Scientist: The target is the MGS-like domain of the carbamoyl phosphate synthase large chain from Streptococcus pneumoniae serotype 4: LHLPTFGNVVFTIADDAKEEALNLARRFQNIGYGILATEGTAAFFASHGLQAQPVGKIGDDDKDIPSFVRKGRIQAIINTVGTKRTADEDGEQIRRSAIEHGVPLFTALDTANAMLKVLESRSFVTEAI

The starting binder is an antibody Fv: VH: QVQLQESGPGLVKPSETLSLTCTVSGFSVNEHDLHWVRQAPGKGLEWLGVIDWDGGTEYNTPFTSRLTISVDTSKNQFSLKLSSVTAADTAVYYCARRYKRALGHWGQGTLVTVSS VL: EIVLTQSPDFQSVTPKEKVTITCRASYSVFKNLHWYQQKPDQSPKLLIKHISELESGIPSRFSGSGSGTDFTLTINSLEAEDAATYYCQQSSSRPLTFGQGTKLEIK

Where do they meet?

Colleague: The site spans an acidic target loop, I58 to D64, a basic patch of R70, K71 and R73, and a helical face from E89 to E100. Binder residues carry HC or LC for heavy or light chain, each numbered sequentially; unprefixed residues are the target's. Every structure and binding verdict here is a computed prediction, not a measurement.

Scientist: With the start as our template, is the HC W53R plus LC F30T variant a stronger or weaker binder?

Colleague: Far weaker, by prediction. In the template, HC W53 rests against K63 and K71, while LC F30 covers E89, E92, Q93 and R96. Losing both rings plausibly costs packing, but the variant has no reliable pose, and neither change can be singled out.

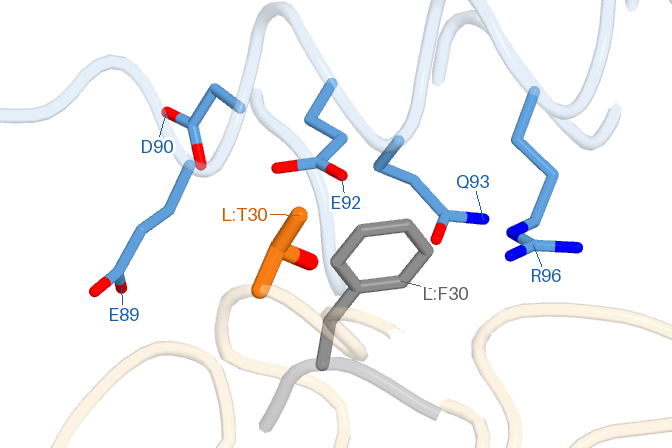
LC F30T near E89, E92, Q93 and R96, with the old side chain gray, the new one orange and target residues blue. Dashes in these pictures mark polar contacts in a single prediction; a bond that most other predictions lack is treated as absent in the text.

Scientist: Does LC F30H with LC S93R make a better or a worse binder?

Colleague: A worse one, as modelled. Histidine offers the helix a smaller, more polar ring, and arginine replaces a serine that only grazes E100. The new side chains cannot be placed with confidence, so the cause stays open.

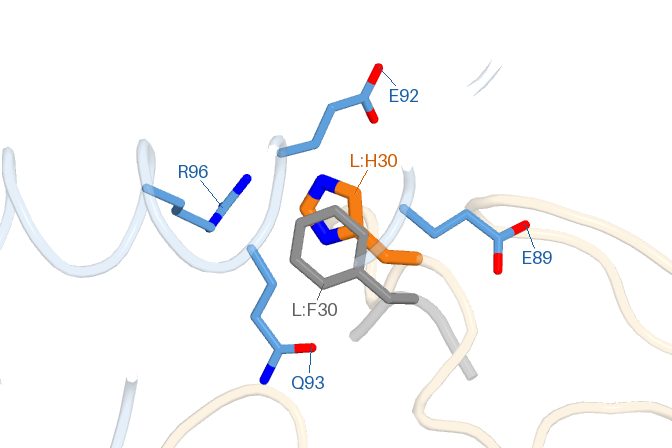
LC F30H beside target E89, E92, Q93 and R96.

Scientist: Would HC K100D strengthen the grip on the target?

Colleague: No, the predicted grip is much weaker. This CDR-H3 lysine lies against D60. No dependable pose emerges for the aspartate, but repulsion from the acidic loop is a reasonable inference.

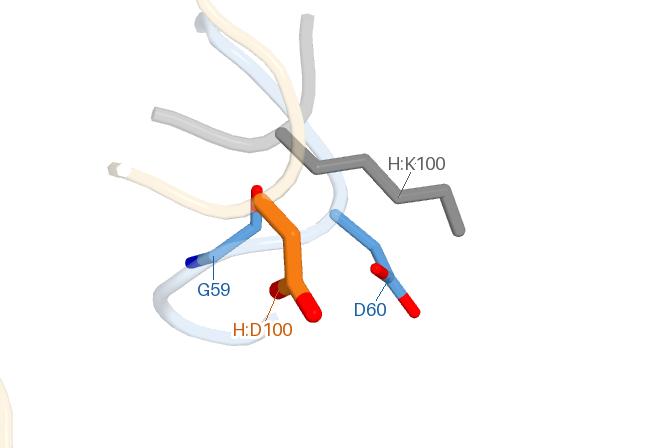
HC K100D beside target G59 and D60.

Scientist: Would skipping HC W53D with HC R98T mean missing a better binder?

Colleague: Yes, it is predicted to bind better and becomes the template. HC D53 trades ring packing for a salt bridge to K71, though it sits near the like-charged D62, and HC D52 and HC D54 lose their bridges to K71. HC T98 merely brushes D61, giving up the arginine's bridge to D62 but also its closeness to the positive R70. That relief may help, though this step cannot separate the changes.

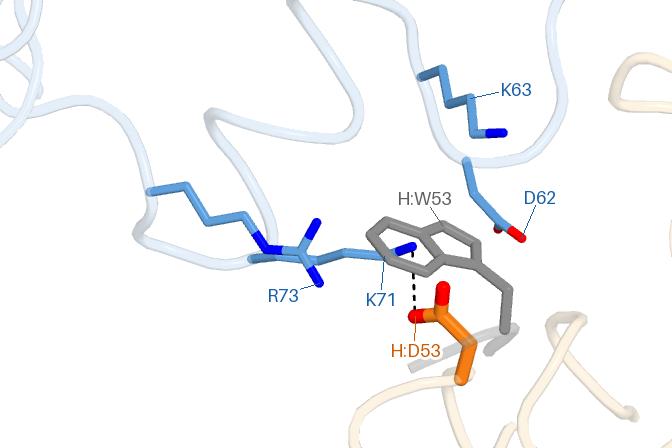
HC W53D among target D62, K63, K71 and R73.

Scientist: Is HC D52W with LC S28D stronger or weaker than this template?

Colleague: Much weaker in the prediction. HC D52 pairs with R70, a salt bridge tryptophan cannot make. LC S28 bonds to R96 through its backbone, which aspartate could in principle retain. Without a trustworthy pose, either change may be responsible.

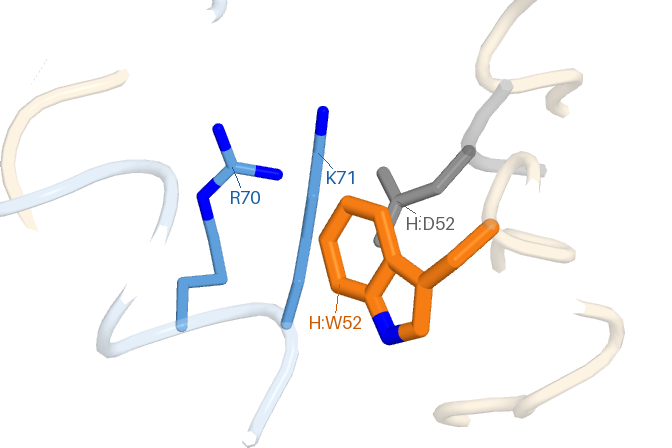
HC D52W beside target R70 and K71.

Scientist: Do HC D53H and LC S93I turn it into a better or a worse binder?

Colleague: A far worse one is predicted. Mostly neutral histidine would forfeit the salt bridge to K71, and isoleucine adds a hydrophobic branch near E100. That is only inference, since the variant's placement is uncertain.

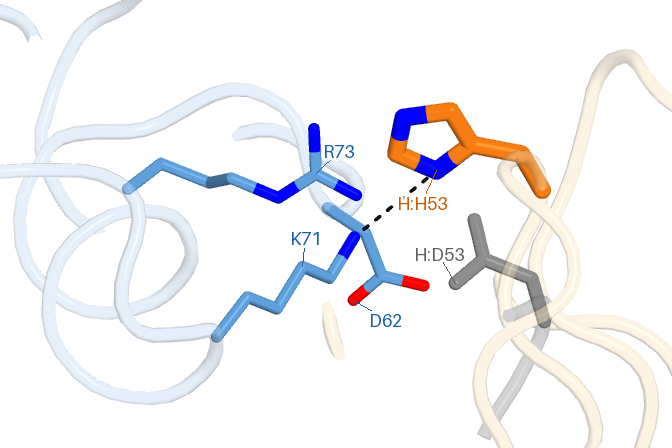
HC D53H near target D62, K71 and R73.

Scientist: Would LC V29I with LC R94G tighten the grip?

Colleague: No, it is expected to loosen it. LC V29 hardly reaches R96, while LC R94 leans on R70 despite their shared charge. Glycine removes that packing and may make CDR-L3 floppier, but there is no firm pose to confirm this.

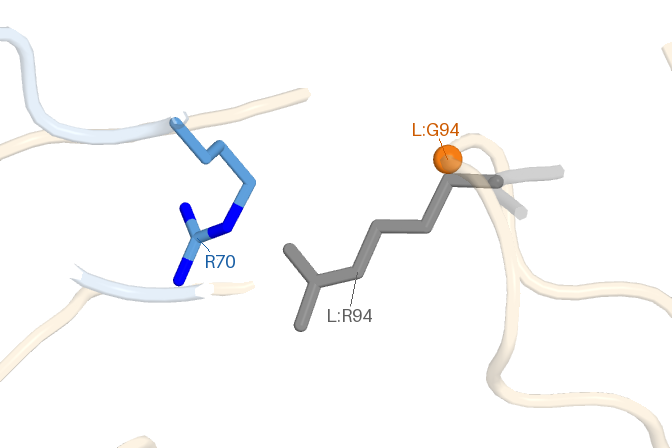
LC R94G beside target R70.

Scientist: If I leave out LC S92D, do I miss a better binder?

Colleague: No, predicted binding is about the same, so the template stays. A hydrogen bond to R96 becomes a salt bridge, and HC D53 gains a bridge to R73. The cost of pulling water off the charges may cancel the benefit.

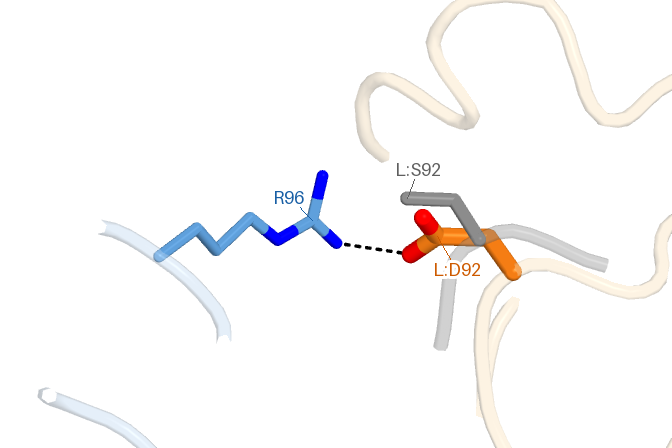
LC S92D beside target R96.

Scientist: Is the LC N32L variant stronger or weaker?

Colleague: Stronger, by prediction, and it becomes the template. This CDR-L1 position exchanges a hydrogen bond to Q93 for packing against I58. Its neighbour LC K31 gains a hydrogen bond to the I58 backbone, and HC D54 settles against K71. Matching leucine to a hydrophobic isoleucine may seat the loop better.

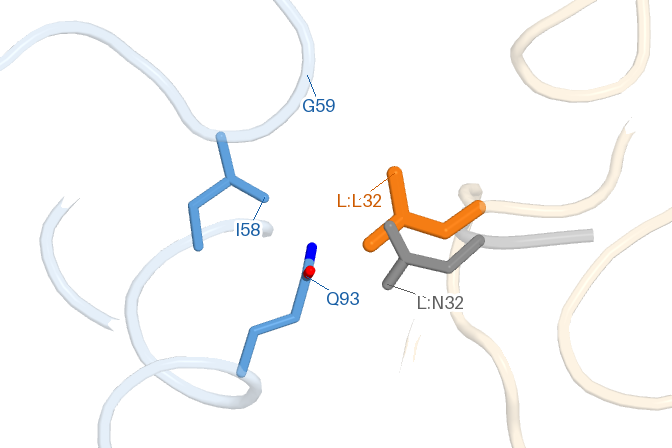
LC N32L among target I58, G59 and Q93.

Scientist: Does LC K31W with LC H50N give a better or a worse binder?

Colleague: A much worse one, as computed. In the template, LC K31 and LC H50 hydrogen-bond to the backbone of I58 and G59 respectively. A bulky ring and a shorter amide may fail to reproduce those bonds, though the variant has no clear pose.

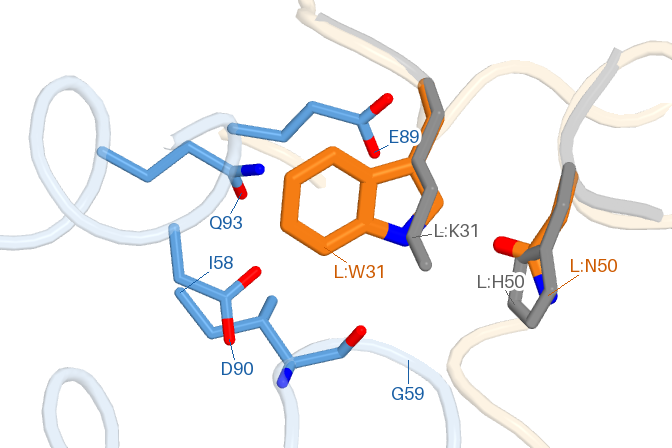
LC K31W and LC H50N, laid onto the earlier design's pose, near target I58, G59, E89 and D90.

Scientist: Would HC D54Y strengthen the hold?

Colleague: No, the modelled hold weakens. Tyrosine lies against K71 and R73 but loses the aspartate's salt bridge to R73. HC D52 also loses its bridge to R70, although HC D33 gains one to K71. Charge seems worth more than bulk here.

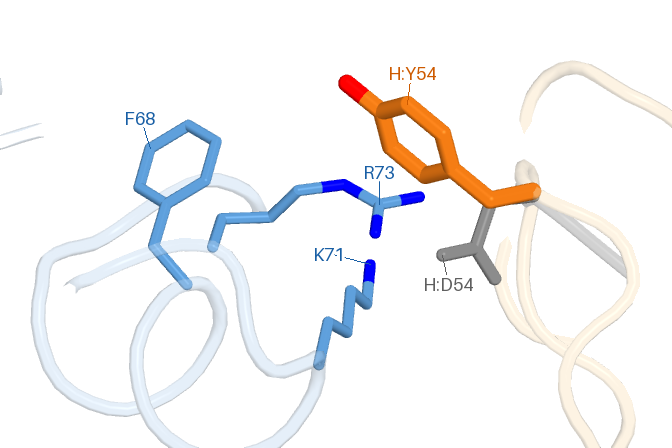
HC D54Y beside target F68, K71 and R73.

Scientist: Would skipping HC D53E with HC R101V cost me a better binder?

Colleague: No, predicted binding declines. HC E53 bridges K71 and R73 instead of K63 and K71, and approaches the like-charged D62. Valine touches G59 but gives up the arginine's salt bridge to D64 and backbone bond to D62. HC D52 also loses its bridge to R70, so several losses could contribute.

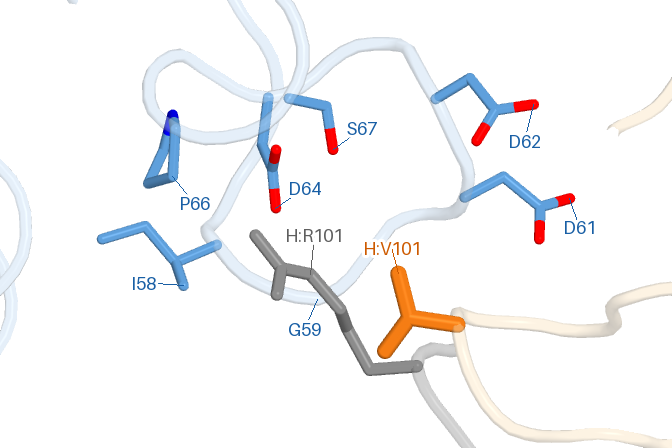
HC R101V near target G59, D61, D62 and D64.

Scientist: Is HC D53E with LC L32S stronger or weaker than the template?

Colleague: Neither; it is predicted to be on par, and the template stands. HC E53 keeps only the bridge to K71. Serine leaves I58 and just skims Q93, while HC R101 moves onto I58, perhaps covering for the leucine. Glutamate's tolerability here hints that HC R101V was the costly change in the previous step.

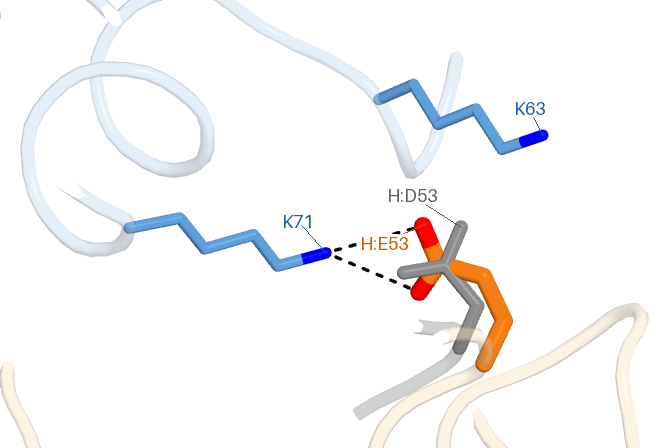
HC D53E beside target K63 and K71.

Scientist: Do HC D53W and LC S93Y make a better or a worse binder?

Colleague: A better one by prediction, and both enter the template. The restored tryptophan replaces salt bridges to K63 and K71 with packing against those lysines and F68. Tyrosine swaps a hydrogen bond to R96 for packing along R96 and E100. HC D33 gains contact with D62, while HC K100, HC R101 and LC S28 lose backbone bonds. Broad rings plausibly suit the long stems of charged side chains, but neither earns separate credit.

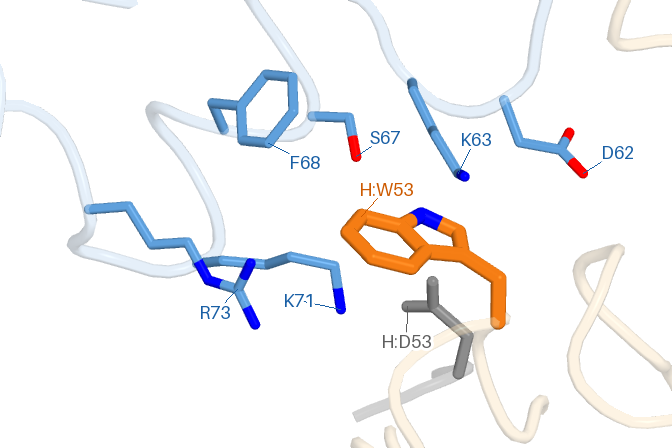
HC D53W among target K63, F68 and K71.

Scientist: Would HC W53Q with HC T98N strengthen the grip?

Colleague: No, the computed grip weakens. Glutamine scarcely reaches K63, losing the ring's packing. Asparagine keeps threonine's hydrogen bond to D62 but no longer nestles against it, and LC Y93 slips off E100. Looser packing is the likely cause.

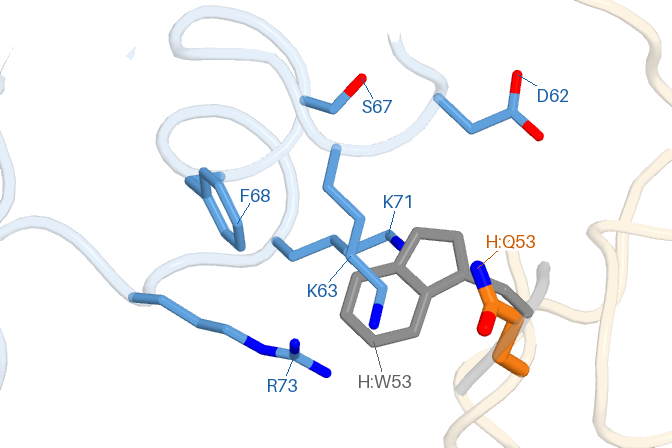
HC W53Q among target K63, F68 and K71.

Scientist: Which design comes out best overall?

Colleague: The one that differs from the start by HC R98T, LC N32L and LC S93Y: VH: QVQLQESGPGLVKPSETLSLTCTVSGFSVNEHDLHWVRQAPGKGLEWLGVIDWDGGTEYNTPFTSRLTISVDTSKNQFSLKLSSVTAADTAVYYCARTYKRALGHWGQGTLVTVSS VL: EIVLTQSPDFQSVTPKEKVTITCRASYSVFKLLHWYQQKPDQSPKLLIKHISELESGIPSRFSGSGSGTDFTLTINSLEAEDAATYYCQQSSYRPLTFGQGTKLEIK

Its predicted binding is far better than the start's, with moderate confidence in the modelled interface.

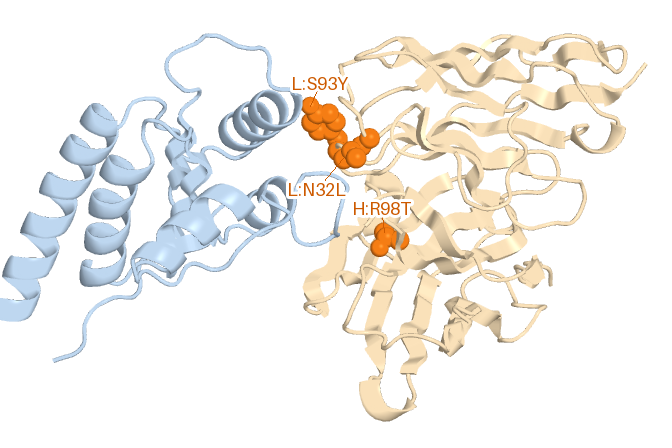
The whole final complex, target pale blue and binder pale orange, with side chains that differ from the start as orange spheres.

Scientist: So what does this target want from a binder?

Colleague: The predictions favor acids at HC 52 and HC 54 facing the basic patch, and bases at HC 100 and HC 101 facing the acidic loop. They favor leucine at LC 32 against I58, a compact threonine at HC 98, and hydrogen-bonding lysine and histidine at LC 31 and LC 50. Large aromatic rings suit HC 53 against K63, F68 and K71, and LC 30 and LC 93 along the helix.

The clearest evidence is for HC D54, HC K100 and LC L32; the rest comes from paired changes. The predictions argue against reversing the charge at HC 100, trading the acids at HC 52 or HC 54 for rings, stripping LC R94 to glycine, or assuming that an added salt bridge must help.